Side chains at the interface of a nanobody and a phage protein

A glutamate on a loop, beside a largely hydrophobic stretch of helices, stood out in the site on this target, a DUF1825 domain-containing protein from Caudoviricetes. All structures and binding outcomes here were computed, with no affinity measurements behind them.

Target sequence: MSDFFKNEMVRGDIQEMAELQQYCMRAMMTFPALSPEKQYEYFDVLMTLIEKQKIFYTRLTLSDDEEAKEMLKSMRDGALLLGAEPGENLLEMFDDLLTKVEKMRAEAQRRMDA

Starting nanobody: EVQLVESGGGLVQPGGSLRLSCAASGFLLELIPSIGWVRRAPGKGEELVARLAIFLDRTSYADSVKGRFTISADISKNTAYLQMNSLRVEDTAVYYCARGSSFLLFGGGPLDYWGQGTLVTVSS

In silico complex, binder last:
């Protein structure tokens, strides 16, 4: 395990992202049966997950660590599979995703208020 | 219950076309990170053929199918599609629909769920 991945804050963020992702996967499976309040909670947790991924991405870009560089390359390759252009700024993709999920959360909020 | 049901496979001549369908139930396609098509030819490993990142409205394709295959979705029918044109003998495979399990950071990772598959045979 490299110095980057030995960092306690880095390890904590990775674990938290894994827990949030697991929650989101389970909630997606039952989403139509969720109450309006739980649907709102789903989008709120999803936004938190995406924000943490964006921060983690930024840490990878600032690191000289070899394992961090390997993960960054893997993440960029994965973005190409999701339709990114070569050399595209992934921060813009994170922001676009956050904007779209925020609209869905706002719609869920309206259902709660009805 | 969560299901992905593929259909539309069959026997076709080289140069022909097929449209595969993937009907989802138990979850909403518009809420998942991505939906994709994977194929497995006899004696070969898995190949990710196409992926649609619905939230981002972005697509990606394997080099072997670019320009010939198109992935799409009809959110109102909760169904994804793979339009396959200019089919070749090497496209012969069982085609599986699968969903992505994570957003962006891990979104290129393994697919979370597999349907039963639909056989496409391209033969003269």
């Amino acid at each position: 395990m490299s110095d980057f991945f030995k960092n306690e804050m880095v390890r904590g963020d990775i674990q938290e992202m894994a827990e949030l992702q697991q929650y989101c996967m389970r909630a997606m499976m039952t989403f139509p049966a969720l109450s309006p309040e739980k649907q709102y909670e789903y989008f709120d947790v999803l936004m938190t997950l995406i924000e943490k991924q964006k921060i983690f991405y930024t840490r990878l870009t600032l690191s000289d660590d070899e394992e961090a560089k390997e993960m960054l390359k893997s993440m960029r390759d994965g973005a190409l599979l999701l339709g990114a252009e070569p050399g595209e700024n992934l921060l813009e993709m994170f922001d676009d995703l956050l904007t779209k999920v925020e609209k869905m959360r706002a719609e869920a909020q309206r259902r709660m208020d009805a | 219950e969560v299901q992905l049901v593929e259909s539309g496979g069959g026997l076709v001549q080289p140069g022909g076309s097929l449209r595969l369908s993937c009907a989802a139930s138990g979850f909403l396609l518009e809420l998942i990170p991505s939906i994709g098509w994977v194929r497995r030819a006899p004696g070969k490993g898995e190949e990710l053929v196409a992926r649609l990142a619905i939230f981002l409205d972005r697509t990606s394709y394997a080099d072997s199918v670019k320009g010939r295959f198109t992935i799409s979705a009809d959110i109102s029918k909760n169904t994804a599609y793979l339009q396959m044109n200019s089919l070749r003998v090497e496209d012969t495979a069982v085609y599986y629909c699968a969903r992505g399990s994570s957003f962006l950071l891990f979104g290129g990772g393994p697919l979370d769920y597999w349907g039963q598959g639909t056989l496409v045979t391209v033969s003269s």

Residues were numbered sequentially along each chain, without an antibody scheme. Each variant was built on and compared with the best design so far, called the template.

The first variant had glycine in place of Pro33, a CDR1 residue resting on target Met28. Introduced into the template, the edit produced a predicted loss in binding. No reliable pose emerged. Glycine probably gave up both the ring's contact and its restraint on the backbone.

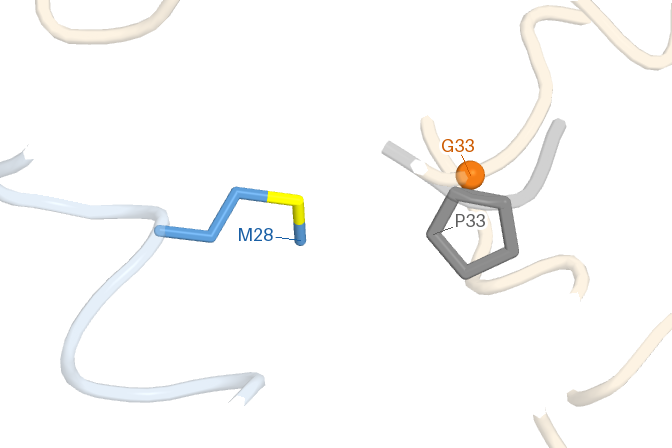
Glycine in place of Pro33 beside target Met28, with the old side chain gray, the new orange and the target blue. Each close-up shows one of several predicted models, with close polar atoms joined by dashes; some don't hold up in repeat predictions, and the text doesn't count them.

Next came asparagine in place of Ser102, which lay in CDR3 against target Gln21. The prediction was a probable improvement, and this became the template. Asparagine only grazed Gln21, but the backbones of binder Ser101 and Phe103 gained hydrogen bonds to it. The loop may have settled more favorably, despite losing some packing.

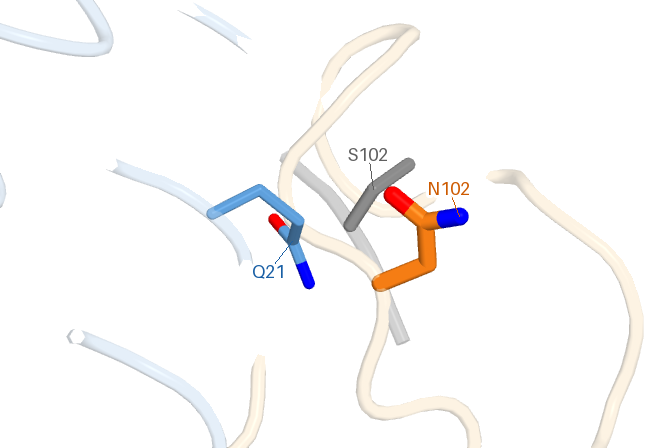
Asparagine in place of Ser102, with target Gln21.

Aspartate in place of Ile32 altered a CDR1 contact with target Met28. It was a large loss for predicted binding, and the nanobody could not be placed with confidence. A carboxylate is costly to strip of water, and methionine presumably offered little in return.

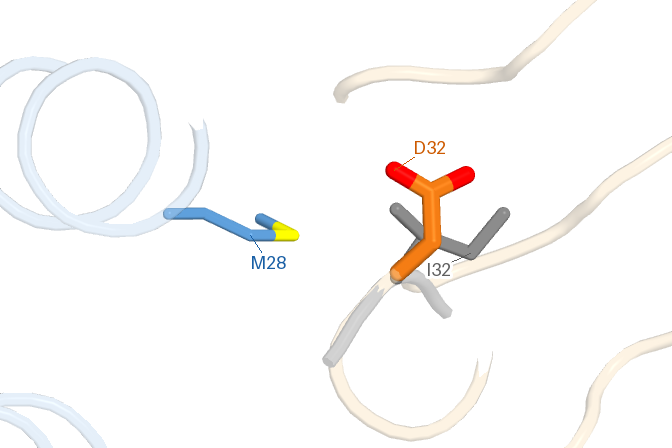
Aspartate in place of Ile32, with target Met28.

One variant combined asparagine in place of Leu31 with isoleucine in place of Phe103. Leu31, in CDR1, had touched target Phe31 and Phe43; Phe103, in CDR3, had met target Gln21, Cys24 and Leu46, with backbone hydrogen bonds to Gln21 and Gln53. Together the edits produced a loss in modelled binding. Isoleucine kept those bonds and found hydrophobic neighbors, while asparagine lost Phe43 and gained a backbone bond to target Tyr42. Polarity beside aromatic rings may have hurt, but neither edit was isolated.

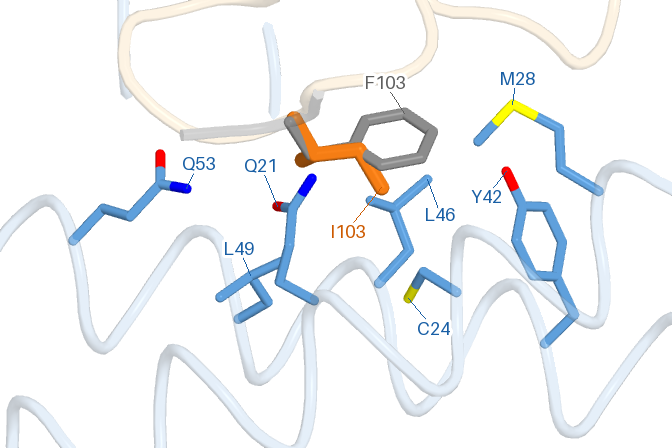
Isoleucine in place of Phe103, with target Gln21, Cys24, Met28, Tyr42, Leu46, Leu49 and Gln53.

Histidine in place of Asn102 changed the residue grazing target Gln21. The computed verdict was a probable wash, so asparagine stayed. Histidine lay against target Gln21 and Met25, but binder Phe103 lost its backbone bond to Gln21. Gains and losses plausibly cancelled.

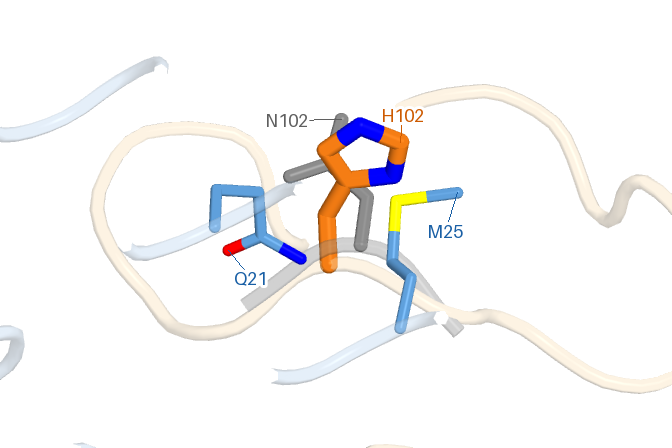
Histidine in place of Asn102, with target Gln21 and Met25.

Glutamate went in place of Arg58, a CDR2 residue that formed a salt bridge with the target's loop glutamate, Glu88, and leaned on its Met93. This was a large loss for predicted binding. No dependable pose remained, probably because an attractive pair of charges had become a repulsive one.

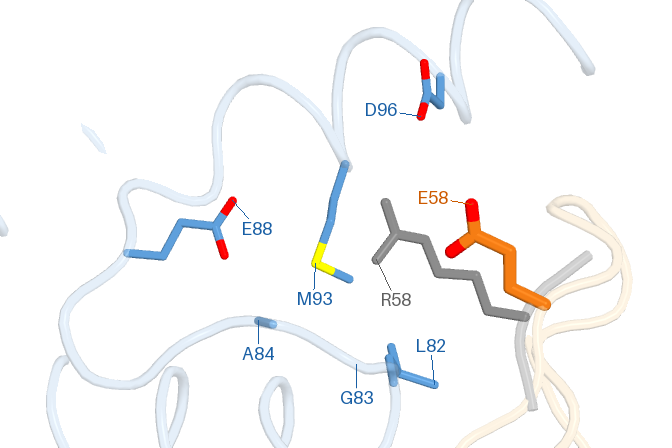
Glutamate in place of Arg58, with target Leu82, Gly83, Ala84, Glu88, Met93 and Asp96.

Isoleucine in place of Asp112 changed a CDR3 residue that only brushed target Met25. In the template, it produced a large predicted loss in binding, with no trustworthy pose. So faint a contact did not explain this; the aspartate may have supported the loop's shape.

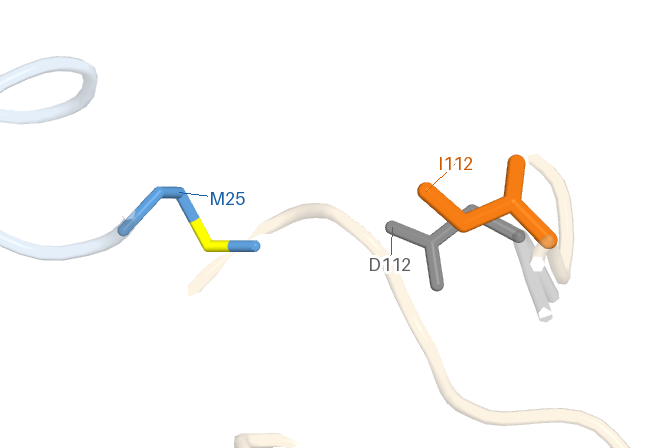
Isoleucine in place of Asp112, with target Met25.

Phenylalanine in place of Arg58 put a ring where arginine had met target Glu88 and Met93. The prediction was a probable impairment, and a large one, leaving the pose uncertain. Since an uncharged replacement also fared badly, the missing salt bridge seemed to matter even without repulsion.

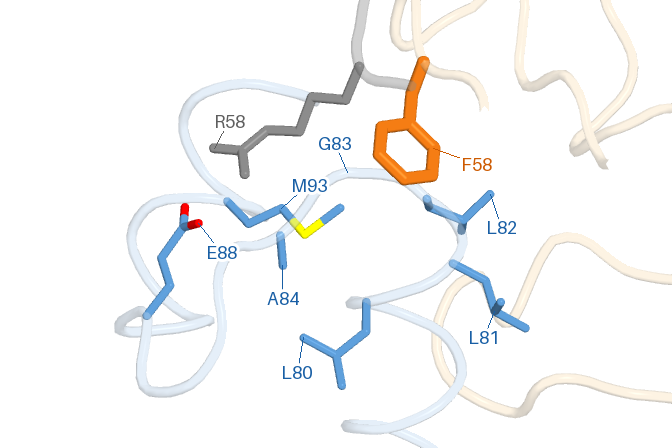
Phenylalanine in place of Arg58, with target Leu80, Leu81, Leu82, Gly83, Ala84, Glu88 and Met93.

Another CDR2 variant had arginine in place of Ala53, which touched target Leu82, and alanine in place of Arg58, the partner of target Glu88 and Met93. The pair was a large loss for computed binding and gave no reliable complex. The relocated arginine apparently could not stand in for the original and may have crowded Leu82, though the effects were inseparable.

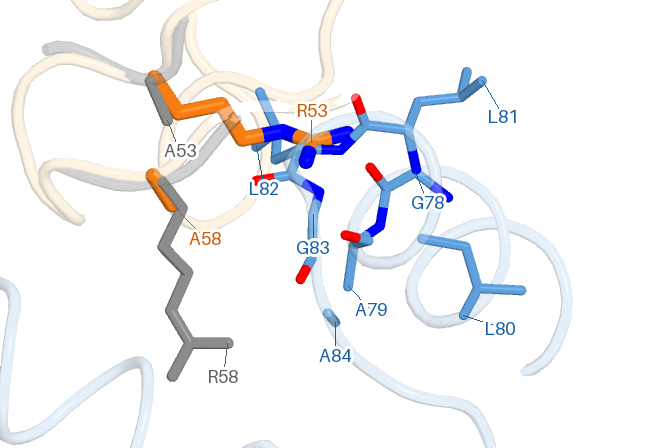
Arginine in place of Ala53 and alanine in place of Arg58, laid onto the earlier pose, with target Gly78 through Ala84.

Lysine in place of Glu30, a CDR1 residue skimming target Met104, came with valine in place of Ala53, the neighbor of target Leu82. Introduced together, they produced a predicted loss in binding. Without a dependable pose, contacts could not show whether charge reversal or added bulk was responsible.

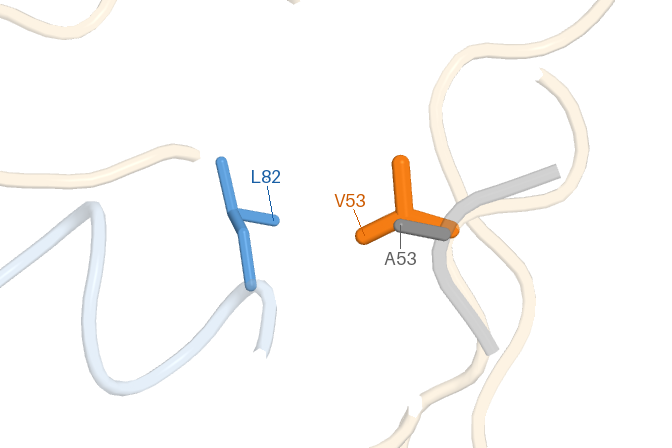
Valine in place of Ala53, with target Leu82.

Histidine in place of Leu56 accompanied valine in place of Phe106. Leu56, in CDR2, had touched target Met93, Asp96 and Leu97; Phe106, in CDR3, had sat among target Ala79, Leu82, Leu90, Met93 and Phe94. The modelled result was a probable impairment of large size, with the pose unresolved. Either edit could have weakened the hydrophobic packing around Met93.

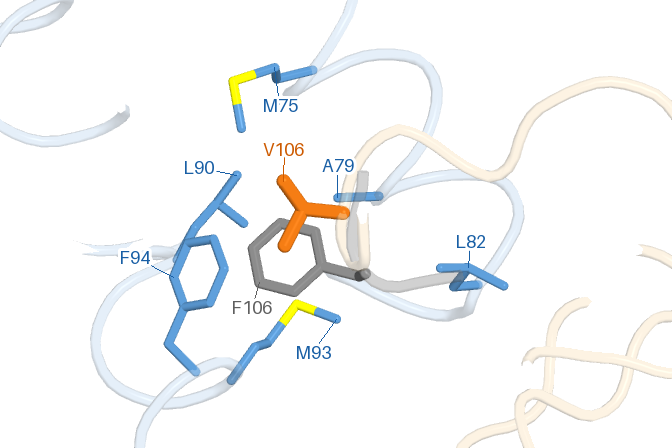
Valine in place of Phe106, with target Met75, Ala79, Leu82, Leu90, Met93 and Phe94.

Alanine went in place of Phe55, whose ring reached from CDR2 to target Leu46, Leu97, Val101 and Met104. The edit was a gain for predicted binding and was carried forward. Alanine gave up those contacts but made a backbone hydrogen bond to target Lys100, and binder Ser101 regained target Met25. Phenylalanine had made that same bond in the starting design, so the benefit perhaps came from easier seating of the binder as a whole.

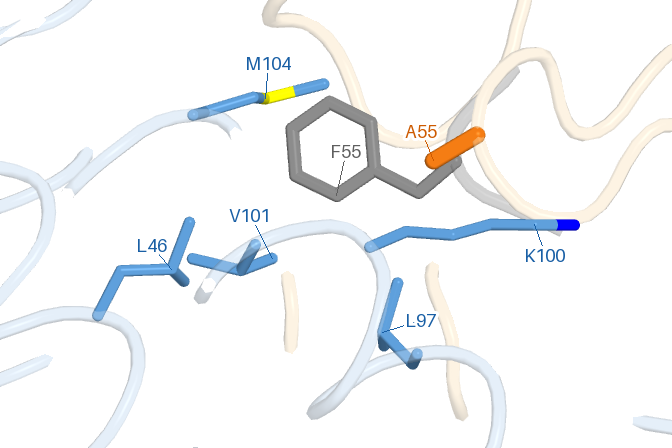
Alanine in place of Phe55, with target Leu46, Leu97, Lys100, Val101 and Met104.

Valine in place of Ile32, against target Met28, was paired with serine in place of Asn102, against target Gln21. They produced a gain in computed binding, and both entered the template. Valine kept the Met28 contact, while serine scarcely reached Gln21. The contacts did not explain the gain, and neither edit could claim it alone.

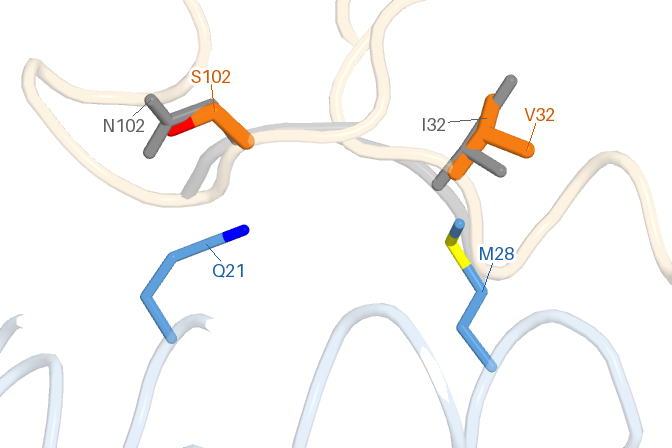
Valine in place of Ile32 and serine in place of Asn102, with target Gln21 and Met28.

Tyrosine in place of Phe106 added a hydroxyl to the ring lying among target Ala79, Leu90, Met93 and Phe94. A large impairment was the predicted result, and no pose was convincing. The hydroxyl probably lacked room or a hydrogen-bond partner in this nonpolar pocket.

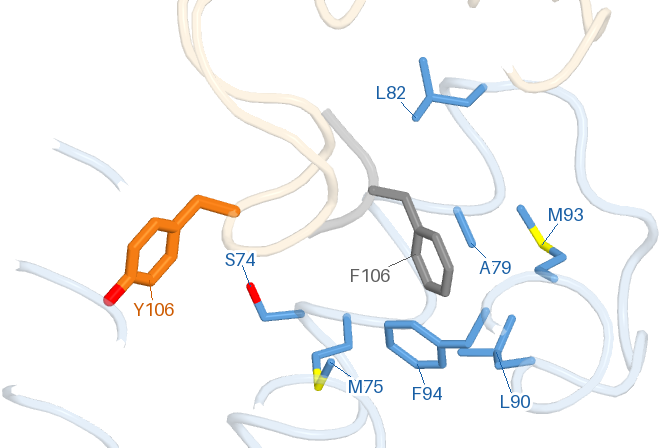
Tyrosine in place of Phe106, laid onto the earlier pose, with target Ser74, Met75, Ala79, Leu82, Leu90, Met93 and Phe94.

Leucine in place of Phe106 put an aliphatic side chain among the same target residues. It was a gain for modelled binding and joined the template. Leucine kept target Met93 and Phe94 while releasing Ala79 and Leu90. It may have fitted with less strain while remaining hydrophobic.

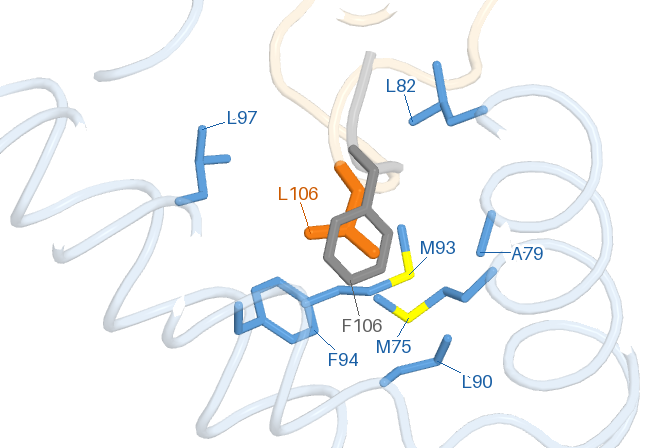
Leucine in place of Phe106, with target Met75, Ala79, Leu82, Leu90, Met93, Phe94 and Leu97.

Threonine in place of Glu30, which brushed target Met104, came with tryptophan in place of Leu56, which rested on target Met93 and Leu97. The edits produced a predicted loss in binding. Threonine stayed peripheral. Tryptophan added target Leu82 and a hydrogen bond to the Met93 backbone, but binder Arg51 lost Leu82 and Arg58 lost Met93. The indole may have displaced its neighbors, though it was never tested alone.

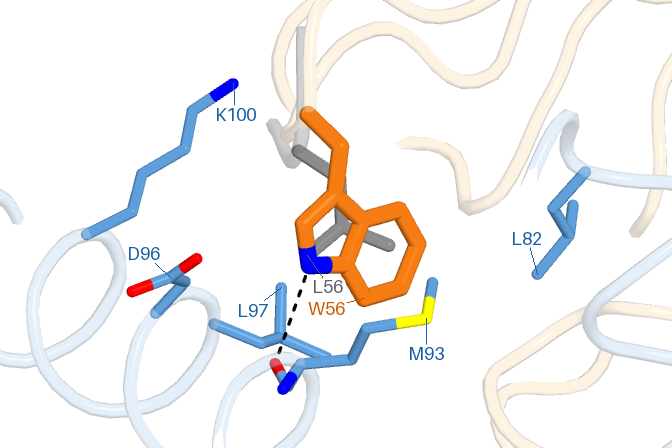
Tryptophan in place of Leu56, with target Leu82, Met93, Asp96, Leu97 and Lys100.

Glycine went in place of Leu106, which touched target Met93 and Phe94. The computed verdict was a probable impairment, large in size, with no secure pose. Glycine likely left the pocket empty and loosened CDR3.

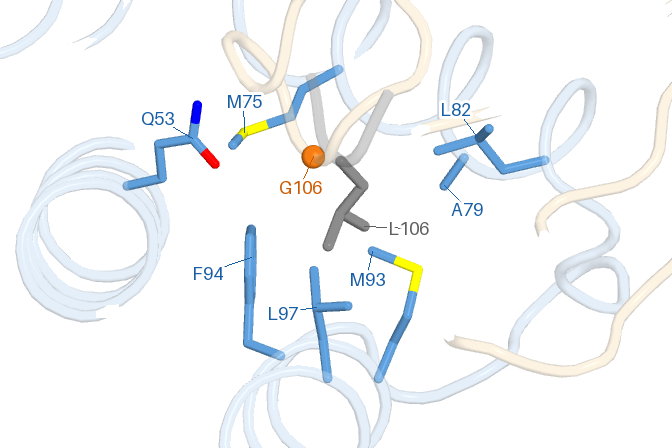
Glycine in place of Leu106, with target Gln53, Met75, Ala79, Leu82, Met93, Phe94 and Leu97.

Leucine in place of Phe27 changed a CDR1 residue in faint contact with target Met28 and Met29. It was predicted to be binding-neutral and was not kept. Leucine settled on Met29, while a hydrogen bond to target Gln21 passed from binder Ser101 to Ser102, apparently an even trade.

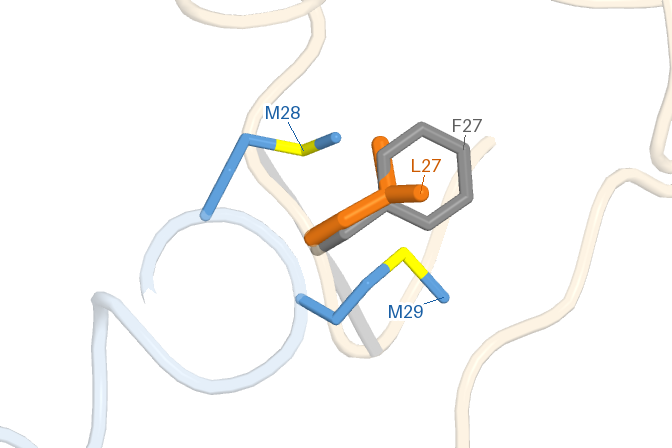
Leucine in place of Phe27, with target Met28 and Met29.

The best design carried valine in place of Ile32, alanine in place of Phe55 and leucine in place of Phe106, with position 102 back at serine. It was predicted to bind far better than the start, through a confidently modelled interface.

Final nanobody: EVQLVESGGGLVQPGGSLRLSCAASGFLLELVPSIGWVRRAPGKGEELVARLAIALDRTSYADSVKGRFTISADISKNTAYLQMNSLRVEDTAVYYCARGSSFLLLGGGPLDYWGQGTLVTVSS

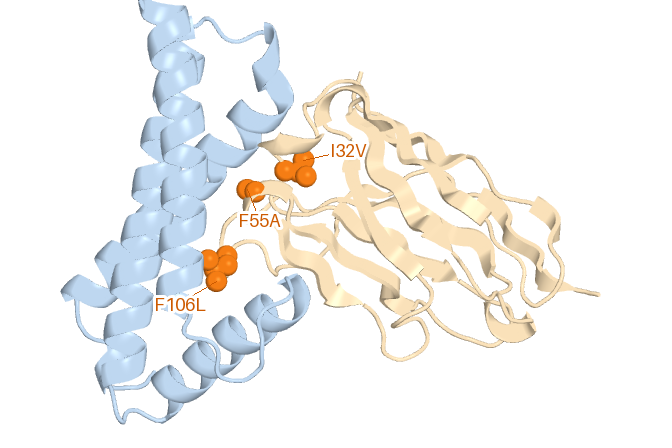
The final complex, with the target pale blue, the binder pale orange and side chains that differ from the start as orange spheres.

Overall, the predictions favored moderately sized hydrophobic side chains on the binder: leucine at 106 against target Met93 and Phe94, and valine or isoleucine at 32, beside Pro33, against target Met28. Paired edits gave weaker support for keeping binder Leu31, Ala53, Leu56 and Phe103 on their nonpolar patches. At binder position 55, alanine was preferred to a ring that touched more of the target.

Among polar contacts, the predictions favored binder Arg58 opposite target Glu88, and the best design held its CDR3 backbone hydrogen-bonded to target Gln21 and Gln53, with position 102 tolerating several polar residues. They argued against replacing binder Arg58 or Asp112, against a negative charge at 32, against glycine at 33 or 106, and against tyrosine at 106. On this target, a side chain's fit appeared to matter more than how many neighbors it reached.